# A nanobody against a DUF4440 domain-containing protein, change by change

The target is a DUF4440 domain-containing protein from Lactobacillales, and the binder is a nanobody. Residues are numbered sequentially along each chain.

Target sequence: MMTIQETSQAIKEAILANDMTAVDYLVADNARFVHMGITFDKASEFEVFNTKKFIYKSIEVAKESVEDYGNTAIIYRKLKLTAVVNGNEVTNPFVVSEVFTRQSGDSWQMVASTYTRIAADFDDYQLL

Starting nanobody: EVQLVESGGGLVQAGGSLRLSCVASGIIANVEFMAWYRQPPGNERDWVATIMFEVIKYADSVKGRFTVSRDNAKNTLYLQMNSLEPEDTATYYCWDYLFDIWGQGTLVTVSS

Co-folded model of the target and the binder:
Amino acid sequence: MMTIQETSQAIKEAILANDMTAVDYLVADNARFVHMGITFDKASEFEVFNTKKFIYKSIEVAKESVEDYGNTAIIYRKLKLTAVVNGNEVTNPFVVSEVFTRQSGDSWQMVASTYTRIAADFDDYQLL
Amino acid sequence: EVQLVESGGGLVQAGGSLRLSCVASGIIANVEFMAWYRQPPGNERDWVATIMFEVIKYADSVKGRFTVSRDNAKNTLYLQMNSLEPEDTATYYCWDYLFDIWGQGTLVTVSS
């Protein structure tokens, strides 16, 4: 049985490996993803990765907070994401939230994630 | 490095049309994650539209009248503005999400 943190880590590792089949297993079919104020469904989010328009290179987590509500959990991270976008490597600072729901048994699936770009100085930004 | 230059602004009568361009230049420039904003005279900058790969979203005030498109070969983002109203008078800016860079803006004046 994977914990919330282990489930989230498995998603992160799968995205870094560009293994969208592994991500698909851990993400609910009705999940929503928010980037730049745009809400993506699962198919649209996955198309970005499957077409390799956006390739994750590294995720540097500076702070993490896990809030477990029993059947729902939220993970907040202050992080820097390095990605390749159309062949160009860029690094951006984010607060990322991931929302998980407990499935039958003791498994978890991600139902939402939101990437919010940190406008302030990264070191000064306080997570929670 | 990466620079954005808007063009295509000008004076137009209400009901008219304009097409704005935003050209991204620089070795690593691209137009995959872009937005249009506008700043009416004496007011704050307002969001107009966002494009992220194939997904496009519009502010309610421009939906149905404005259309975003791009030409990746030219690293150019477009804003087609139809059925212009005096309330659309503003300096229009493009913004690059990946590099957090703004253009200098292009002025659109819609006369009644």

All structures and binding effects described here were computed, not measured in an experiment.

## Variant 1: I28L, F53Y and Y97N

This variant changed Ile28 in CDR1, Phe53 in CDR2 and Tyr97 in CDR3 of the starting design. Together the changes were predicted to weaken binding greatly, so the start was kept. In the start, Ile28 packed on the target's Asn88, Phe53 on Val48, Lys53 and Phe54, and Tyr97 on Met36, Phe94 and Arg117. The model gave no reliable placement for the new side chains, so their contacts cannot explain the result, and the blame cannot be divided.

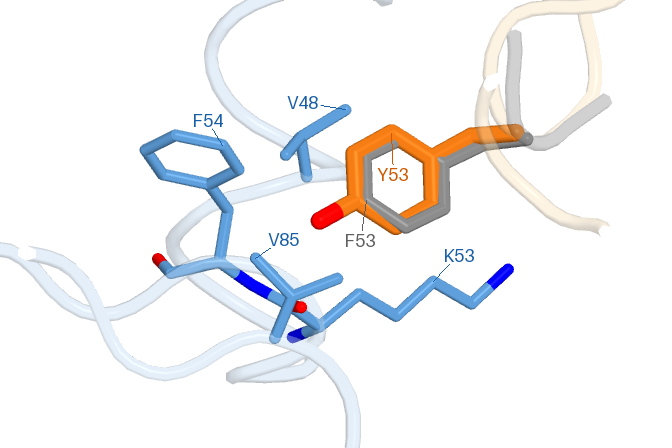
F53Y, with the variant laid onto the earlier design's pose: old side chain gray, new one orange, and target residues, including Val48, Lys53 and Phe54, blue. Only one of the repeated predictions is pictured each time, with dashes for its possible hydrogen bonds; some don't hold up in repeat predictions, and the text doesn't count them.

## Variant 2: M52L

Here Met52 in CDR2 became leucine, alone. Predicted binding stayed about the same, and the change was not carried forward. Met52 had packed on the target's His35, Met36 and Phe40; Leu52 kept His35 and Phe40 and touched Ile38 instead of Met36. Both side chains are hydrophobic and similar in size, which probably explains the small effect.

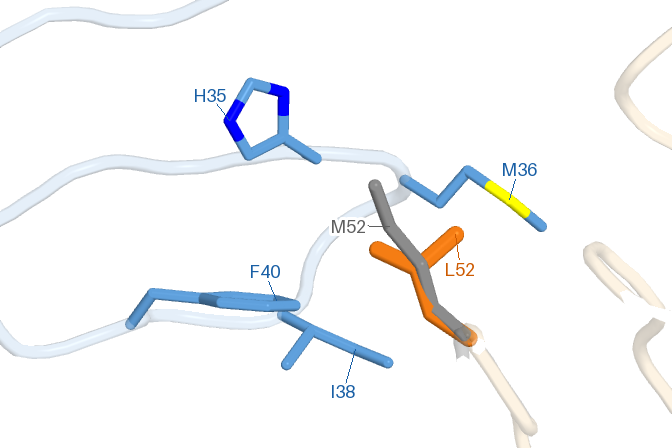
M52L beside the target's His35, Met36, Ile38 and Phe40.

## Variant 3: I28G, F53V and E54D

The next variant combined one change in CDR1 with two neighboring ones in CDR2. It too was predicted to bind about as well as the best design so far, which remained the start. Gly28 made only slight contact with the target's Asn88, and Val53 kept Val48 and Lys53 but not Phe54. Glu54 had formed a salt bridge with the target's Lys53; Asp54 instead sat near Glu47, a like charge. Thr50 also lost its contact with Met36. These losses would suggest weaker binding, so the contacts do not explain the unchanged prediction.

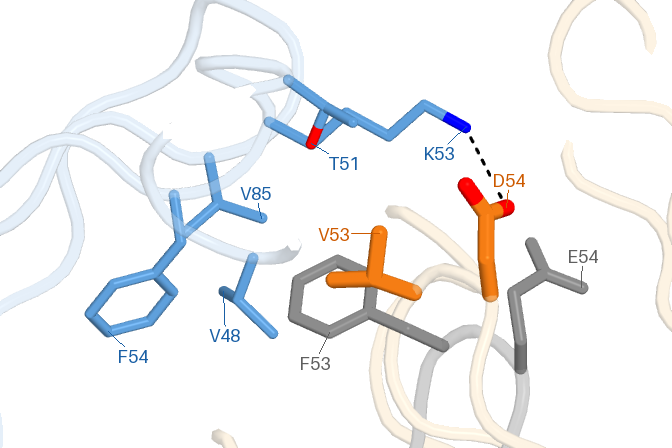
F53V and E54D near the target's Val48, Lys53 and Phe54.

## Variant 4: N30L and F53D

This pair replaced Asn30 in CDR1 with leucine and Phe53 with aspartate. It was predicted to weaken binding, and the start was kept. Asn30 had made only slight contact with the target's Val85, whereas Phe53 had packed on Val48, Lys53 and Phe54. Neither new residue was placed reliably. An acid may suit the hydrophobic part of that surface poorly, but the two changes were not tested apart.

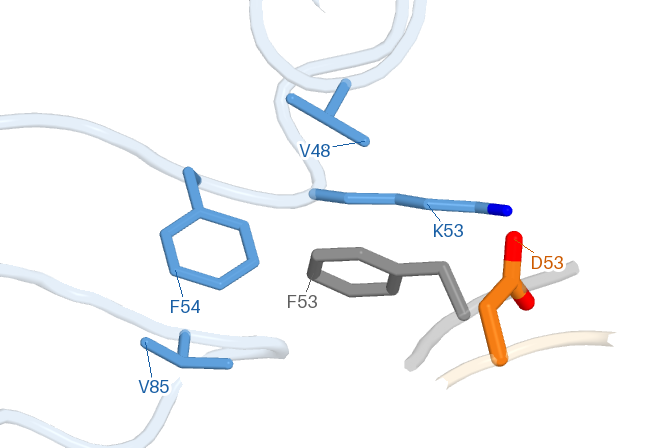
F53D near the target's Val48, Lys53 and Phe54.

## Variant 5: V55K and Y97E

Val55 in CDR2 became lysine, and Tyr97 in CDR3 became glutamate. The pair was predicted to strengthen binding and became the best design so far. Lys55 kept Val55's packing on the target's Ile38 and Phe40. Glu97 kept Met36 and gave up packing on Phe94, but gained a salt bridge with Arg117 and a hydrogen bond to it from the binder's backbone. Elsewhere, Lys57 gained a hydrogen bond to the backbone of Gly37, Trp95 packed on Arg117 and Leu98 on Val90. The opposite charges of Glu97 and Arg117 offer a likely reason, though V55K may have contributed.

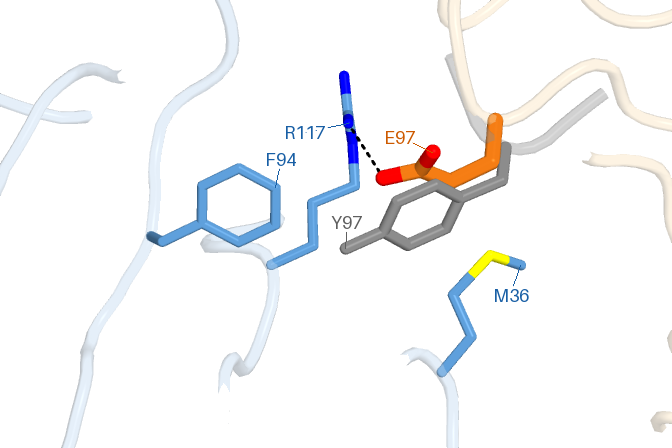
Y97E near the target's Met36, Phe94 and Arg117.

## Variant 6: I28K, M52L and D100N

Built on the new best, this variant changed one residue in each CDR. It was predicted to strengthen binding again, and all three changes were carried forward. Ile28 no longer had a steady contact in the parent; Lys28 packed on the target's Asn88 and bonded to it through its backbone. Leu52 kept all of Met52's contacts. Asn100 still packed on Arg117 but lost Asp100's salt bridge, and Trp95 lost Met36. Glu97 could still pair with Arg117, which may be why the loss was tolerated. Which change helped is unknown.

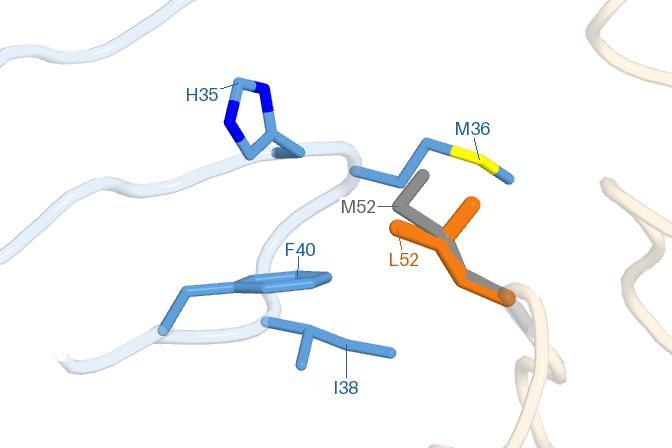
M52L beside the target's His35, Met36, Ile38 and Phe40, now in the improved background.

## Variant 7: E54D, K55G and E97Y

This variant shortened the acid at 54, removed the side chain at 55 and restored the starting tyrosine at 97. Binding was predicted to weaken greatly, so the best design so far stood. Asp54 kept the salt bridge with the target's Lys53, while Gly55 made only slight contact with Ile38 and lost Phe40. Tyr97 regained Phe94 but lost the salt bridge with Arg117. Lys57 lost Ile38, and Trp95 lost Arg117. Losing both the side chain at 55 and the charge pair at 97 fits the result, but their shares are unknown.

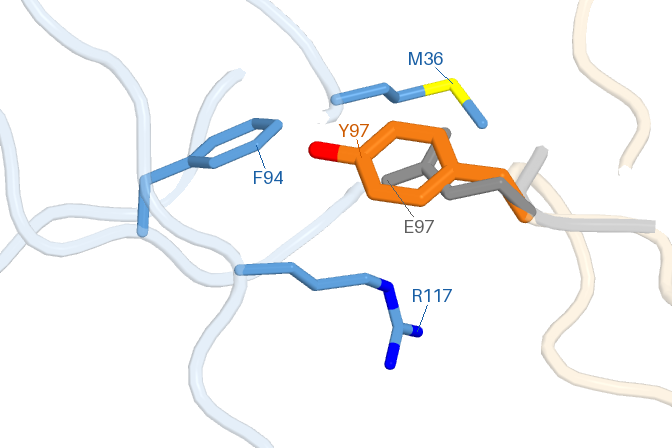
E97Y near the target's Met36, Phe94 and Arg117.

## Variant 8: F53I and N100V

Phe53 became isoleucine, and Asn100 in CDR3 became valine. The prediction was much weaker binding, and neither change was kept. Ile53 packed on the target's Val48 and Lys53, as Phe53 had, and also on Phe54; Val100 still packed on Arg117. Leu52 gained Ile38, while Thr50 lost Met36 and Trp95 lost Arg117. The direct contacts therefore do not explain so large a drop; the losses at neighboring residues may be part of it.

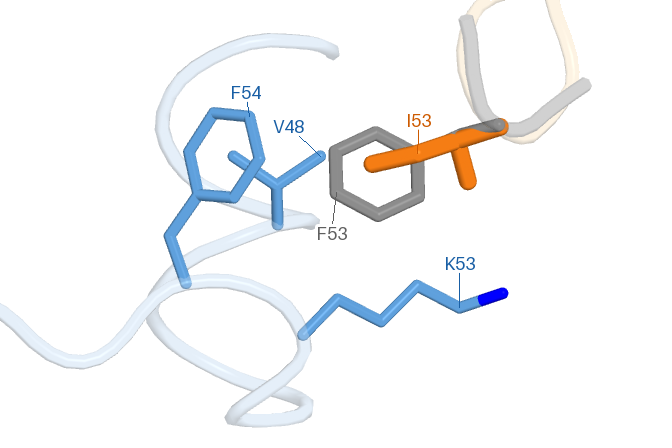
F53I near the target's Val48, Lys53 and Phe54.

## Variant 9: N30E and L98V

Asn30 became glutamate, and Leu98 in CDR3 became valine. Together they were predicted to weaken binding, and the parent was retained. Glu30 packed on the target's Asn86, where Asn30 had made only slight contact. Val98 kept Leu98's packing on Val85 and Val90 and its backbone hydrogen bond to Asn92. Lys28 gained contacts with Asn86 and Gly87, while Phe33 lost Met36. Valine's smaller size may fill the site less well, but the contacts do not settle the matter.

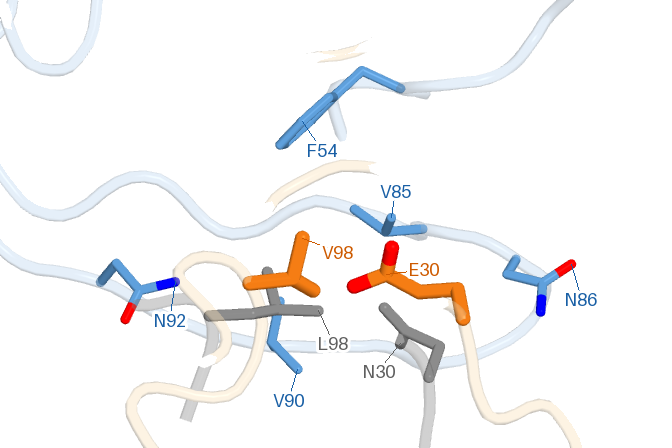
N30E and L98V near the target's Val85, Asn86, Val90 and Asn92.

## Variant 10: F53L, K57I and F99L

Three side chains became aliphatic here: Phe53 and Lys57 in CDR2, and Phe99 in CDR3. Predicted binding fell greatly, and the best design so far was unchanged. Leu53 kept the target's Val48 and Lys53. Ile57 still packed on Ile38 but lost the hydrogen bond to the backbone of Gly37, which an aliphatic side chain cannot make. Leu99 made only slight contact with Val90, Leu98 lost Val90, and Trp95 lost Arg117. The three effects cannot be separated.

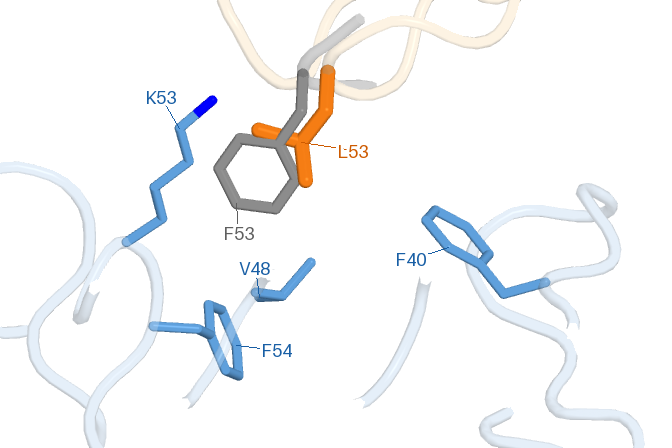
F53L near the target's Phe40, Val48, Lys53 and Phe54.

## Variant 11: F99Y

Only Phe99 changed, to tyrosine. This was predicted to strengthen binding, and Tyr99 joined the best design so far. Both residues packed on the target's Val90, and no other contact changed. Tyrosine keeps the aromatic ring and adds a polar hydroxyl, which may suit the edge of the interface, but the contacts do not show where the gain arises.

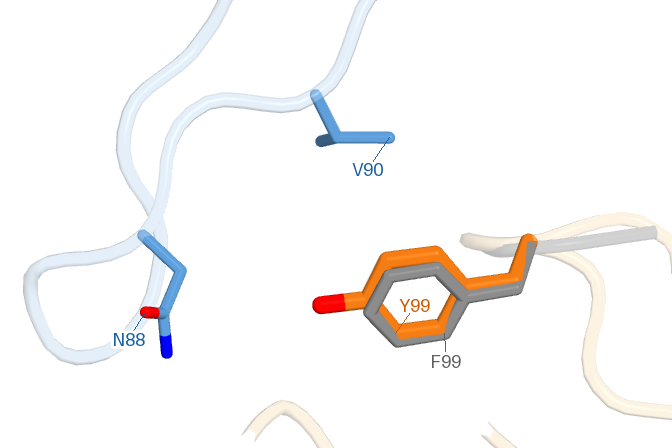
F99Y near the target's Asn88 and Val90.

## Variant 12: T50M

Thr50 in CDR2 was replaced by methionine, with nothing else altered. Binding was predicted to weaken greatly, so threonine stayed. Met50 still packed on the target's Met36 and Ile38, but Lys57 lost its packing on Ile38 and Trp95 its packing on Arg117. Methionine is larger than threonine, and the extra bulk may have disturbed these neighbors.

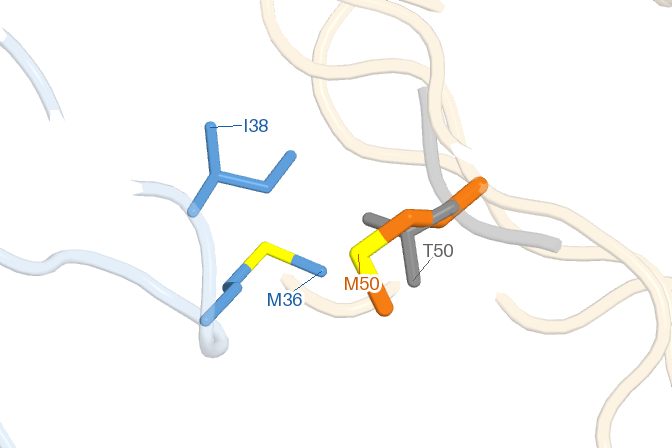
T50M beside the target's Met36 and Ile38.

## Variant 13: E97S and L98H

Two adjacent CDR3 residues became polar and, at 97, shorter. The pair was predicted to weaken binding greatly and was not carried forward. Ser97 still packed on the target's Met36 but lost both the salt bridge and the backbone hydrogen bond to Arg117. His98 kept Leu98's listed contacts with Val85, Val90 and Asn92. Lys28 and Glu32 gained contacts with Asn88 and Asn86, while Trp95 lost Arg117. Losing the negative charge at 97 is a plausible cause, although L98H was not tested alone.

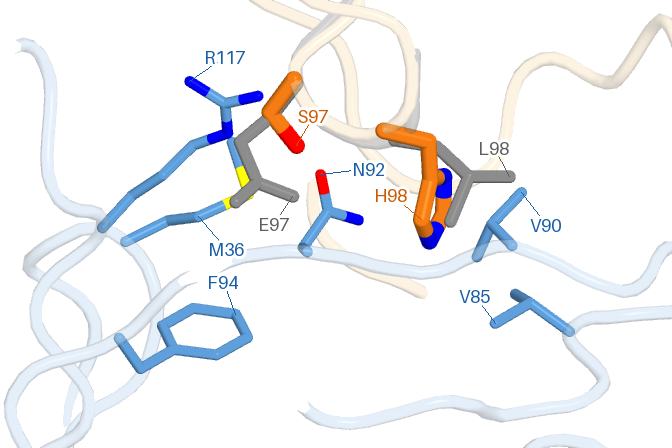
E97S and L98H near the target's Met36, Val85, Val90, Asn92 and Arg117.

## Variant 14: F53V and K55R

In CDR2, Phe53 became valine and Lys55 became arginine. Predicted binding was much weaker, and the parent was kept. Val53 held the target's Lys53 but lost Val48. Arg55 kept Lys55's packing on Ile38 and Phe40 and its hydrogen bond to Ser44, and added one to the backbone of Thr39. Leu52 and Trp95 gained packing, on Ile38 and Met36, while Phe33 lost Met36. Valine's smaller surface may matter, but the contacts do not account for the size of the drop.

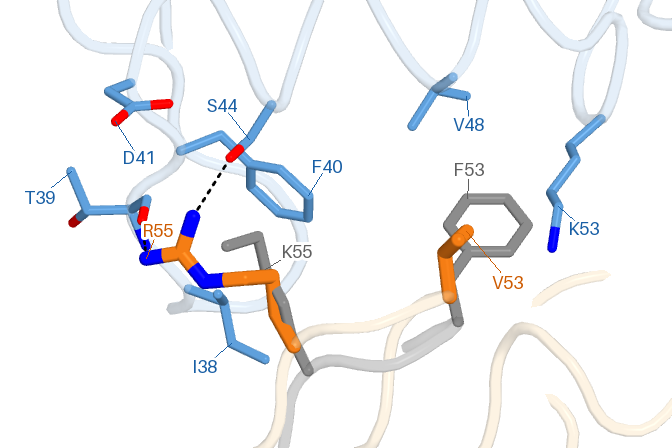
F53V and K55R near the target's Ile38, Phe40, Ser44, Val48 and Lys53.

## Variant 15: F53W, E97H and L98R

This variant enlarged the aromatic at 53 and changed both Glu97 and Leu98 in CDR3. It was predicted to weaken binding greatly, leaving the best design so far in place. None of the three new side chains was placed reliably, so no new contacts can be compared. Glu97 had paired with the target's Arg117, and Leu98 had packed on Val85 and Val90; removing that acid and placing a charge at 98 may both be unfavorable.

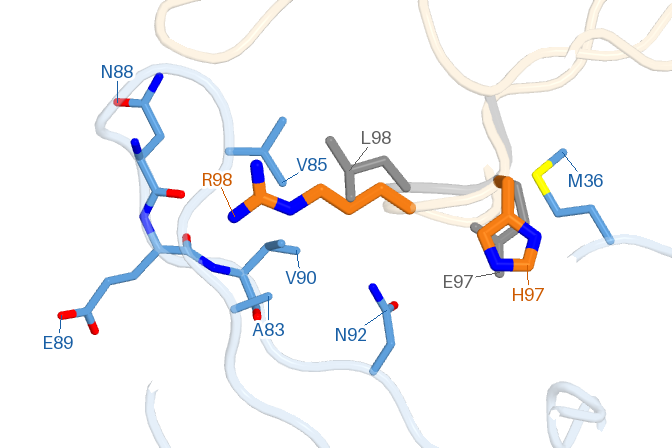
E97H and L98R, with the variant laid onto the earlier design's pose, near the target's Met36, Val85, Val90 and Asn92.

## Variant 16: W95E

Trp95 in CDR3 became glutamate, alone. The change was predicted to weaken binding, and tryptophan was kept. Trp95 had packed on the target's Arg117, while Glu95 made no steady contact with the target. The loss of a large aromatic surface is the likely reason; the new negative charge did not form a pair with Arg117.

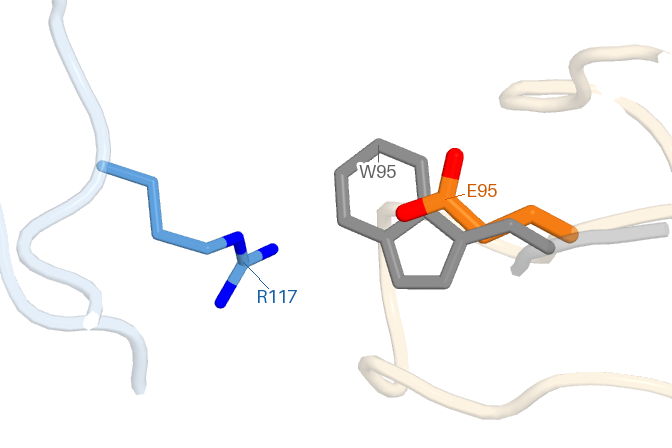
W95E near the target's Arg117.

## Variant 17: T50P, K57G and E97F

The changes here were two in CDR2 and one in CDR3. Binding was predicted to weaken, and none was carried forward. Pro50 kept the target's Ile38 but lost Met36. Gly57 made only slight contact with Ile38 and lost the hydrogen bond to the backbone of Gly37, having no side chain to make it. Phe97 kept Met36 but lost both the salt bridge and the hydrogen bond to Arg117. Trp95 gained Met36, while Phe33 and Leu52 lost it. Several losses fit the outcome, but none can be singled out.

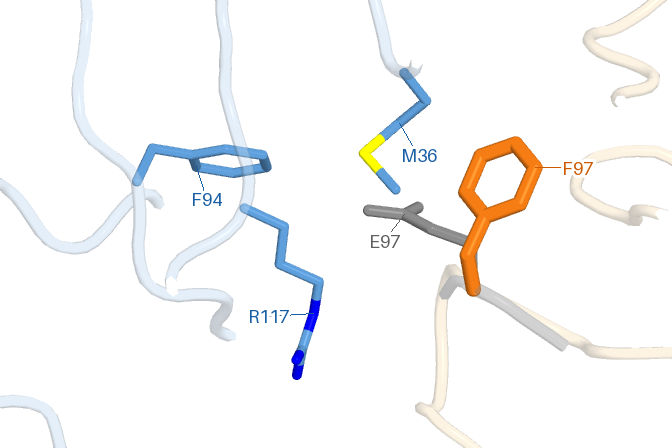
E97F near the target's Met36, Phe94 and Arg117.

## The final design

The best design overall is the one reached with F99Y. It carries I28K, M52L, V55K, Y97E, F99Y and D100N, and is predicted to bind far more strongly than the start.

Final nanobody: EVQLVESGGGLVQAGGSLRLSCVASGIKANVEFMAWYRQPPGNERDWVATILFEKIKYADSVKGRFTVSRDNAKNTLYLQMNSLEPEDTATYYCWDELYNIWGQGTLVTVSS

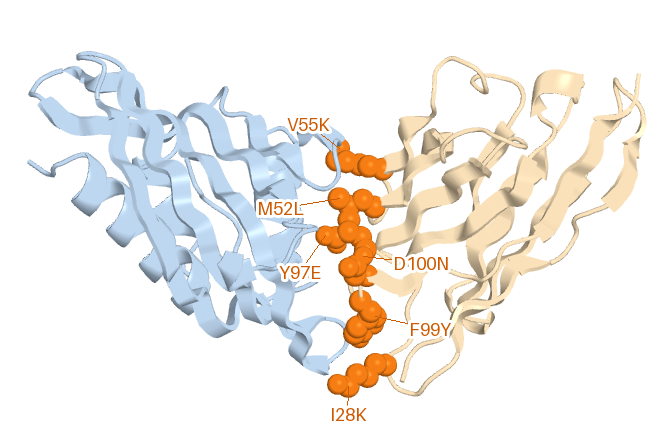
The final complex, with the target pale blue, the binder pale orange, and the side chains that differ from the start shown as orange spheres.

## What this target wants from a binder

The predictions favor an acid at binder position 97, facing the target's Arg117. Glutamate arrived in an improved pair, and every later replacement of it came in a weaker variant, though always with other changes. Nearby, they favor tryptophan at 95, where glutamate alone was worse, and tyrosine at 99, where it alone improved on phenylalanine.

In CDR2, threonine at 50 is favored over the bulkier methionine, a change tested alone. Leucine and methionine seem interchangeable at 52. Lysine at 55 and 57 combines packing with hydrogen bonds, and its replacements appeared only in weaker variants. Phenylalanine at 53 is a cautious choice: no substitute was part of an improvement, but none was tested alone, and valine once appeared in a variant that held steady.

Leucine at 98 suits the hydrophobic Val85 and Val90, with the same caution about combined changes. Lysine at 28 and asparagine at 100 came with an improvement, but their separate effects are unknown. The predictions advise against giving up the negative charge at 97, the aromatic ring at 95 or the small side chain at 50.